# Minibinder mutations against a prostaglandin F synthase-like protein

The target was a prostaglandin F synthase-like protein from Perciformes.

Target sequence: PNEYLIAGNRAESWAALEELHVQGKLKAIGVSNYTPAHMRELIQSCKIPPAVLQVEFHPRLCQTELRKVCEEYEVCFQAYSSLGKGELVTDSVVLEVSKNCERTPAQVLLRWAVQQGVPVLPKSSNPDRIKDNARLFDFTLSDTDMDRLSALDCEHKYCWDPSEVV

Starting binder: GNDEVAIVLTVTDDDGDTVTFVIVFTEDGYKLIVTKDDGDDDDDEVEEVATSDDIIEVLEALLALAEDYDADAIVKLTA

All structures and binding effects here were computed rather than measured, and may be mistaken.

## Ile56Met + Lys76Phe

Ile56Met + Lys76Phe presumably made the binder superior to the starting design, and both mutations were carried forward. In the binder's helix, Met56 kept the contact with target Ala16 and also reached Leu20. In the binder's last strand, Phe76 lay against target Gly30, Val31, Val52 and Gln54, as lysine had. An uncharged ring probably suited that largely nonpolar patch, though either mutation could have supplied the gain.

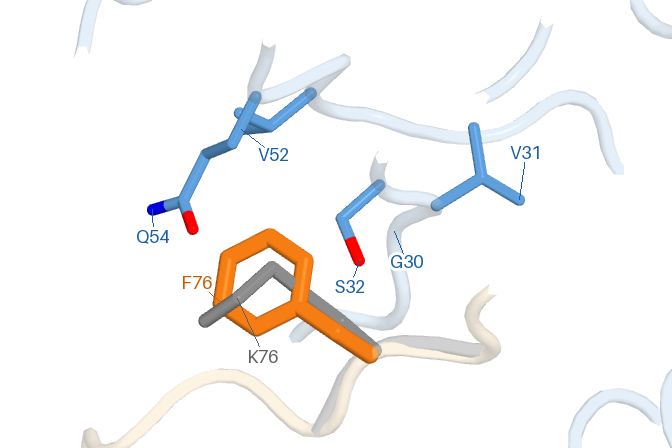
Lys76Phe beside target Gly30, Val31, Ser32, Val52 and Gln54, with the old side chain gray, the new one orange and target residues blue. These views use one predicted model apiece and draw its polar contacts as dashes; the discussion ignores those that don't recur across predictions.

## Glu60Arg + Leu77Glu

The predicted effect of Glu60Arg + Leu77Glu on binding was strongly unfavorable. No reliable complex emerged. Binder Glu60 had formed a salt bridge with target Lys25, which arginine would be expected to repel. Binder Leu77 had rested against target Ser13 and Trp14, where glutamate may have buried a charge.

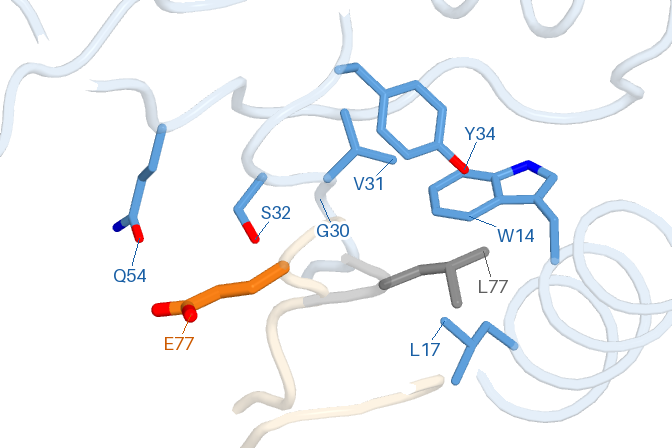
Leu77Glu, overlaid on the earlier design's pose, near target Trp14, Leu17, Val31 and Tyr34.

## Leu77Gln + Ala79Phe

According to the prediction, Leu77Gln + Ala79Phe bound worse than the best design so far. Binder Gln77 kept the backbone pairing and added hydrogen bonds to target Ser13, Tyr34 and the backbone of Arg10 and Trp14. The binder's terminal Phe79 reached target His38, Trp160 and their neighbors, but lost alanine's backbone bond to Ser32. The extra contacts may not have repaid the cost of drawing a polar amide out of water.

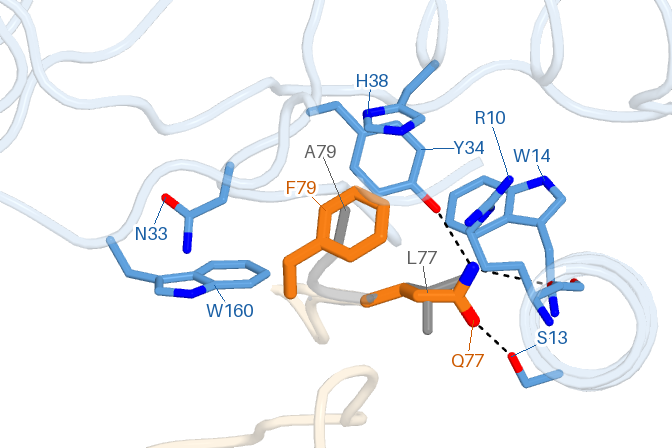
Leu77Gln + Ala79Phe among target Arg10, Ser13, Trp14, Tyr34, His38 and Trp160.

## Val5Pro + Leu63Ile + Ile74Thr

Val5Pro + Leu63Ile + Ile74Thr was expected to bind better than the best design so far, and all three were kept. Pro5, in a binder loop, added target Ile6 to valine's contact with Arg10. Helical Ile63 stayed on target Leu20 and traded Lys25 for Leu26, while Thr74 met target Ala28 and Ile29 as isoleucine had. A stiffer loop or a snugger helix may have helped, but these small shifts did not single out a cause.

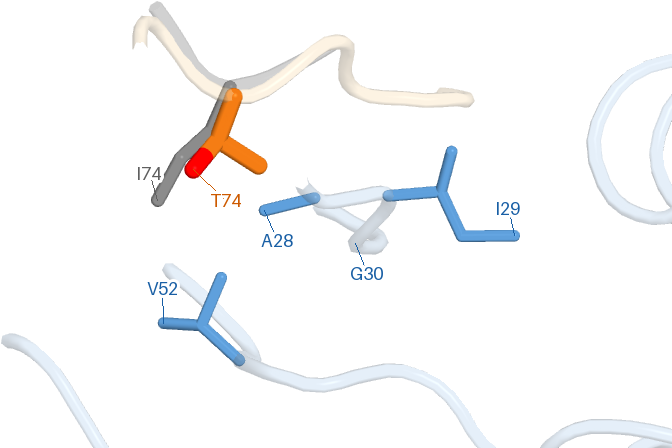
Ile74Thr beside target Ala28, Ile29, Gly30 and Val52.

## Glu60Tyr + Val75Ser + Leu77Pro

Glu60Tyr + Val75Ser + Leu77Pro had a severely unfavorable predicted effect on binding. The binder could not be placed with confidence. Its Val75 and Leu77 had paired through their backbones with target Ala28, Gly30 and Ser32. Proline lacks the amide hydrogen and probably broke that pairing. Serine also removed a nonpolar partner for target Leu26, and tyrosine removed the charge facing Lys25.

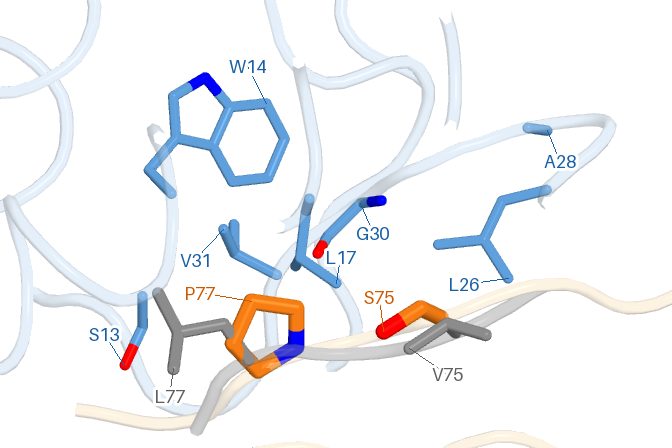
Leu77Pro + Val75Ser near target Trp14, Leu17, Leu26, Ala28 and Gly30.

## Phe25Val + Tyr30Phe

The Phe25Val + Tyr30Phe variant was predicted to bind worse than the best design so far. These binder strand residues had only grazed target Asn9 and Glu12, respectively, and neither replacement made a lasting contact. Such faint contacts explained little, though the smaller valine may have loosened the binder's own packing.

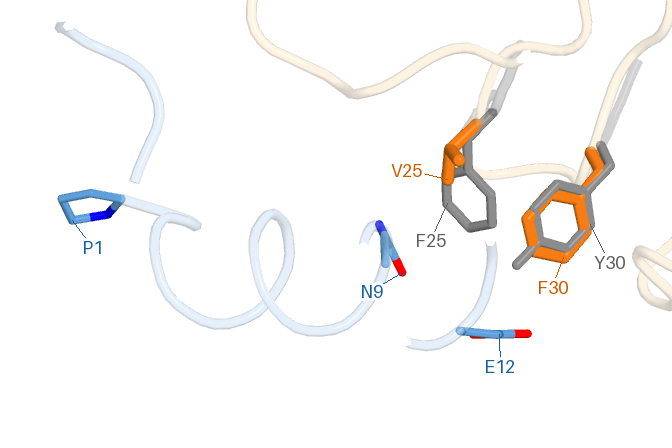
Phe25Val + Tyr30Phe near target Pro1, Asn9 and Glu12.

## Glu4Tyr + Asp72Leu + Thr78Lys

For binding, Glu4Tyr + Asp72Leu + Thr78Lys was presumably inferior to the best design so far. Binder position 4 had no stable target contact before or after, and Lys78, like threonine, only brushed the region around target Ser32. Binder Leu72 leaned on target Lys27, which aspartate had scarcely touched. Losing acidic groups near a basic surface may have mattered, but the contacts gave no clear explanation.

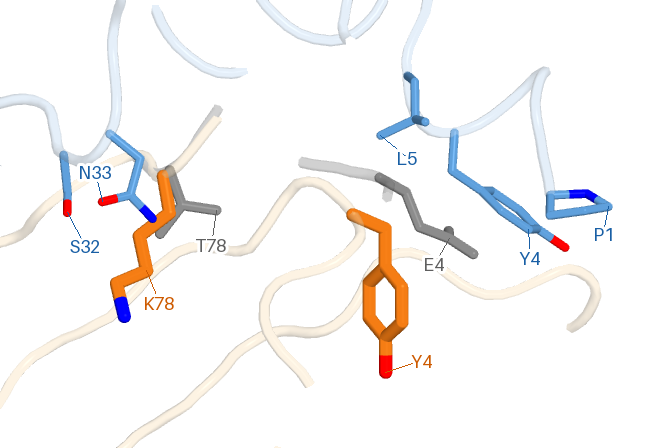
Thr78Lys + Glu4Tyr with target Pro1, Tyr4, Leu5, Ser32 and Asn33.

## Tyr30Arg + Ile55Leu

The computed effect of Tyr30Arg + Ile55Leu was favorable for binding, and this became the best design so far. Binder Arg30 turned a glancing contact with target Glu12 into a salt bridge. Helical Leu55 held target Ser13 and Ala16 and extended to Glu12, and binder Glu4 gained a hydrogen bond to target Asn9. Together the mutations seemed to seat the binder more fully along this target helix.

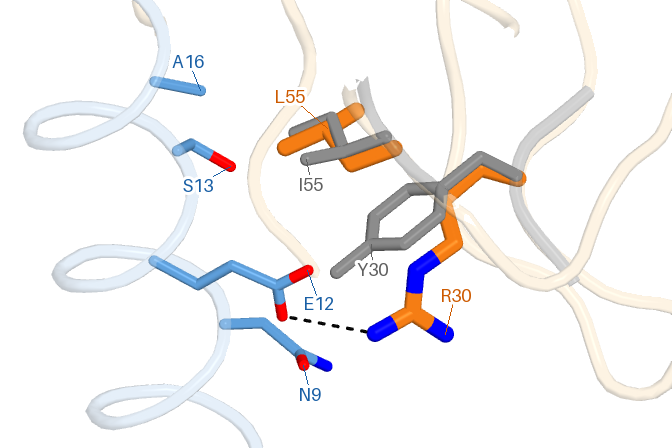
Ile55Leu + Tyr30Arg facing target Asn9, Glu12, Ser13 and Ala16.

## Glu4Gly + Val75Ala

In the prediction, Glu4Gly + Val75Ala bound less well than the best design so far. Binder Gly4 lost the hydrogen bond to target Asn9. Binder Ala75 kept its backbone pairing and its contact with target Leu26, but no longer reached Leu17. The shorter side chain probably underfilled the space between those leucines.

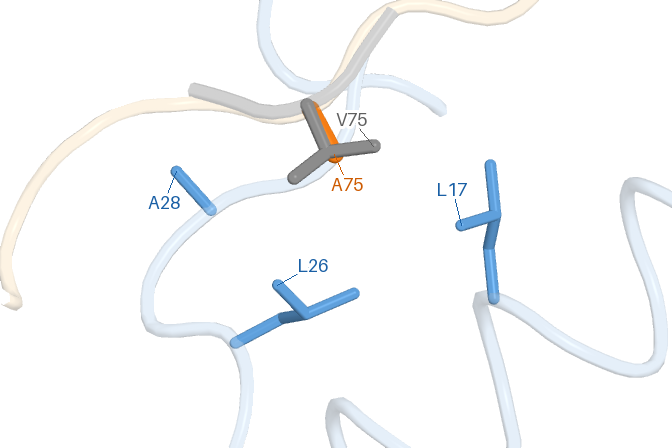
Val75Ala beside target Leu17, Leu26 and Ala28.

## Met56Tyr + Ala79Ser

Met56Tyr + Ala79Ser presumably left binding on par with the best design so far, and was not adopted. Binder Tyr56 kept target Ala16 and Glu19 but lost Leu20. Binder Ser79 preserved alanine's contacts and added a hydrogen bond to target His38. The two changes may have offset each other, or both may have mattered little.

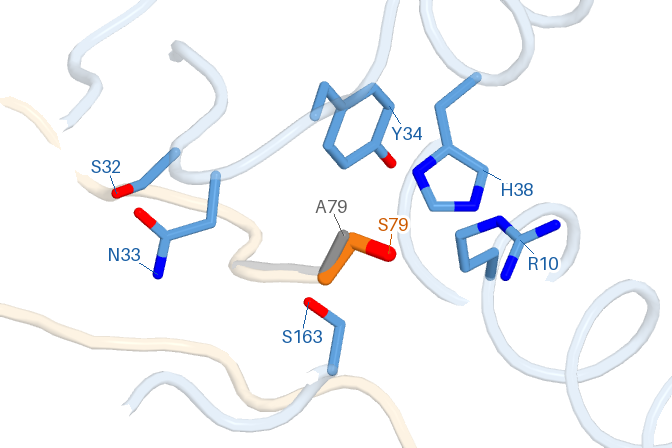
Ala79Ser near target Ser32, Asn33, Tyr34 and His38.

## Glu4Arg + Ala79Phe

Glu4Arg + Ala79Phe was predicted to be unfavorable for binding. Binder Arg4 gave up the hydrogen bond to target Asn9. Phe79 again spread toward target His38 and Trp160 and lost the backbone bond to Ser32. Both designs carrying this ring fell behind, suggesting that it did not help, although it was never tested alone.

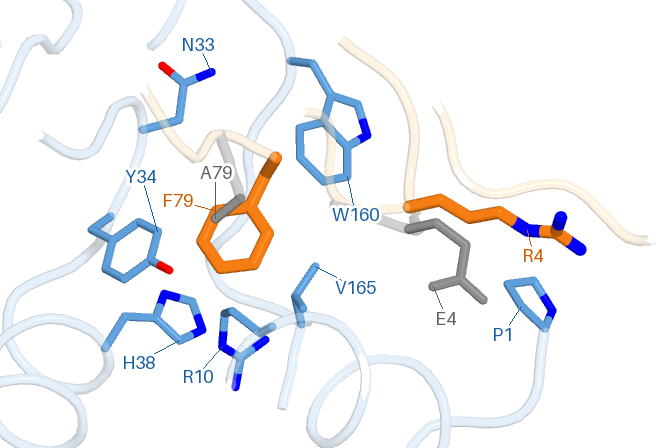
Ala79Phe + Glu4Arg with target Pro1, Arg10, Tyr34, His38 and Trp160.

## Glu4Met + Leu59Phe

According to the prediction, Glu4Met + Leu59Phe bound far worse than the best design so far. Binder Met4 lost the bond to target Asn9, while helical Phe59 added target Ala16 to leucine's contacts with Leu17 and Leu20. Other designs had lost the Asn9 bond with milder results, so the ring was the likelier cause, perhaps by crowding the two helices.

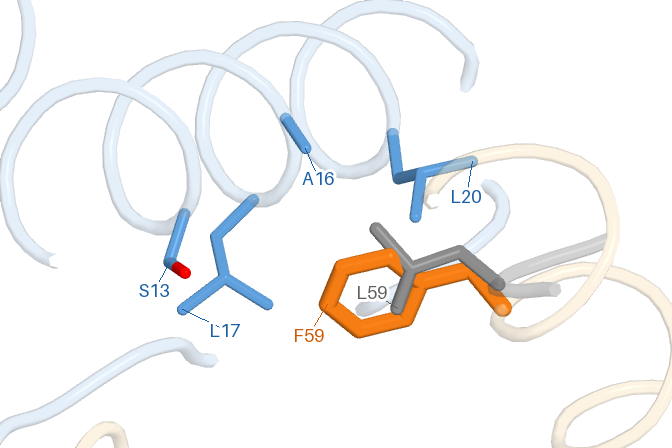
Leu59Phe against target Ser13, Ala16, Leu17 and Leu20.

## Glu4Asp + Leu55Asn + Phe76His

Glu4Asp + Leu55Asn + Phe76His presumably made the binder far inferior to the best design so far. No dependable binding arrangement was found. Binder Leu55 had covered target Glu12, Ser13 and Ala16, and Phe76 the patch around target Val31 and Val52. Making both more polar probably weakened the helix and strand contacts at once. Aspartate also shortened the side chain facing target Asn9.

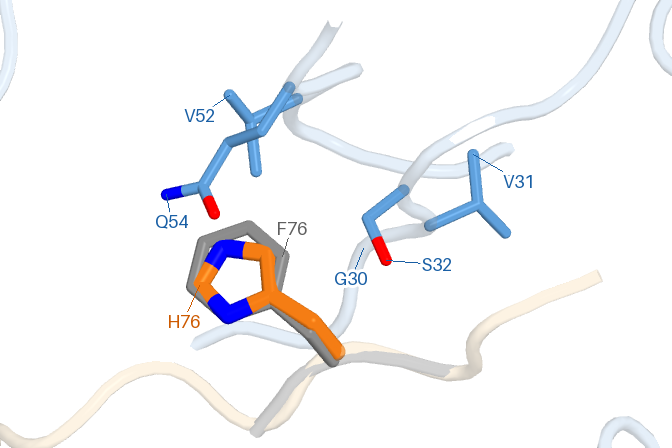
Phe76His near target Gly30, Val31, Ser32, Val52 and Gln54.

## Glu4Asp + Phe76Ser

The modelled effect of Glu4Asp + Phe76Ser was unfavorable for binding. Binder Asp4 kept the hydrogen bond to target Asn9, which pointed to position 76. There, serine hydrogen-bonded to target Gln54 but left Gly30, Val31 and Val52 uncovered, apparently a poor exchange for the ring.

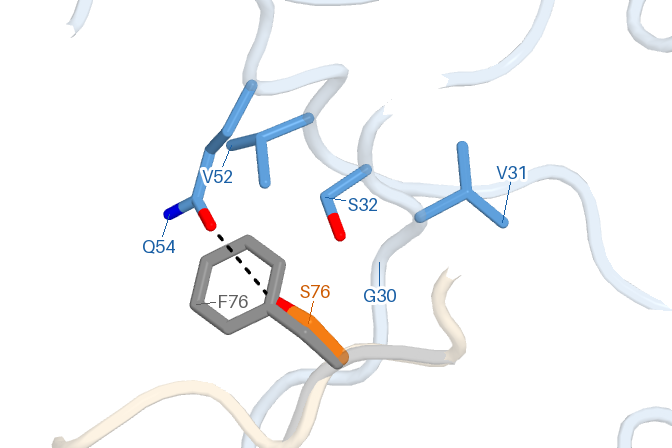
Phe76Ser beside target Gly30, Val31, Ser32, Val52 and Gln54.

## Ala71Glu + Phe76His

The Ala71Glu + Phe76His variant was predicted to bind worse than the best design so far. In a binder loop, Glu71 replaced a faint contact with a salt bridge to target Lys27, and Asp72 formed one too. Binder His76 kept target Val52 and hydrogen-bonded to Gln54, but lost Gly30 and Val31. As with serine, polar gains seemed not to replace nonpolar cover.

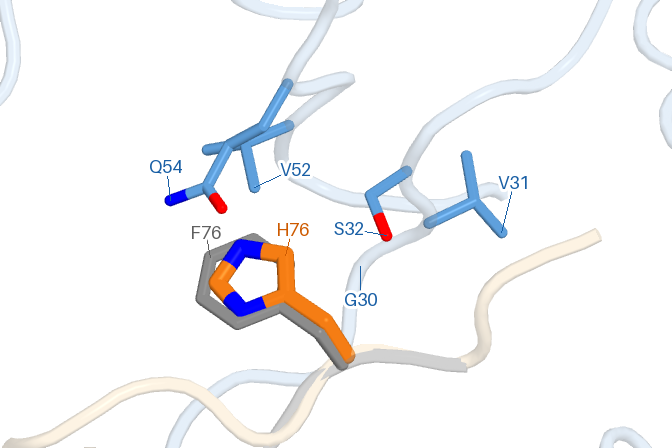
Phe76His with target Gly30, Val31, Ser32, Val52 and Gln54.

## The final design and what the predictions favor

The best design overall carried Val5Pro + Tyr30Arg + Ile55Leu + Ile56Met + Leu63Ile + Ile74Thr + Lys76Phe. It was predicted to bind far better than the starting design, with a confidently modelled interface.

Final binder: GNDEPAIVLTVTDDDGDTVTFVIVFTEDGRKLIVTKDDGDDDDDEVEEVATSDDLMEVLEALIALAEDYDADATVFLTA

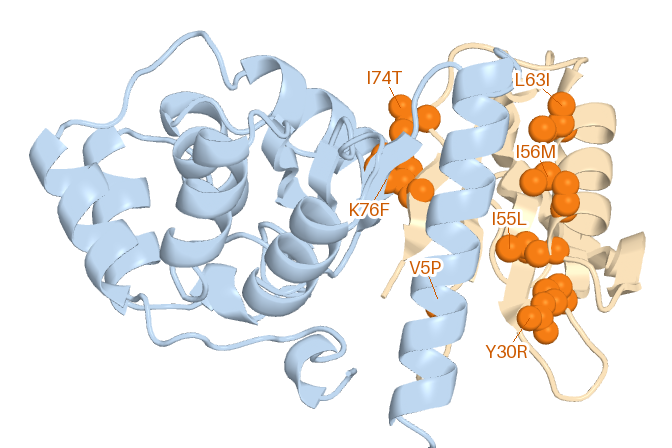
The final complex, with the target pale blue, the binder pale orange and side chains that differ from the start as orange spheres.

The predictions favored a binder strand paired with target Ala28, Gly30 and Ser32 through the backbones of binder positions 75, 77 and 79. That strand did best with nonpolar side chains: Val75 by target Leu17 and Leu26, Phe76 over Val31 and Val52, and Leu77 against Trp14. A small residue sufficed at binder position 79.

On the binder's helix, they favored Leu55, Met56, Leu59 and Ile63, covering the target from Ser13 to Leu26. At the edges, they favored binder Arg30 opposite target Glu12, Glu60 opposite Lys25, and an acidic residue at position 4 near Asn9.

Mutations were always tested in combination, so these assignments remain inferences. The predictions argued against polar replacements at binder positions 55 and 75 to 77, alanine at 75, proline at 77, and phenylalanine at 59 or 79. New hydrogen bonds and salt bridges did not rescue designs that gave up nonpolar packing along the strand.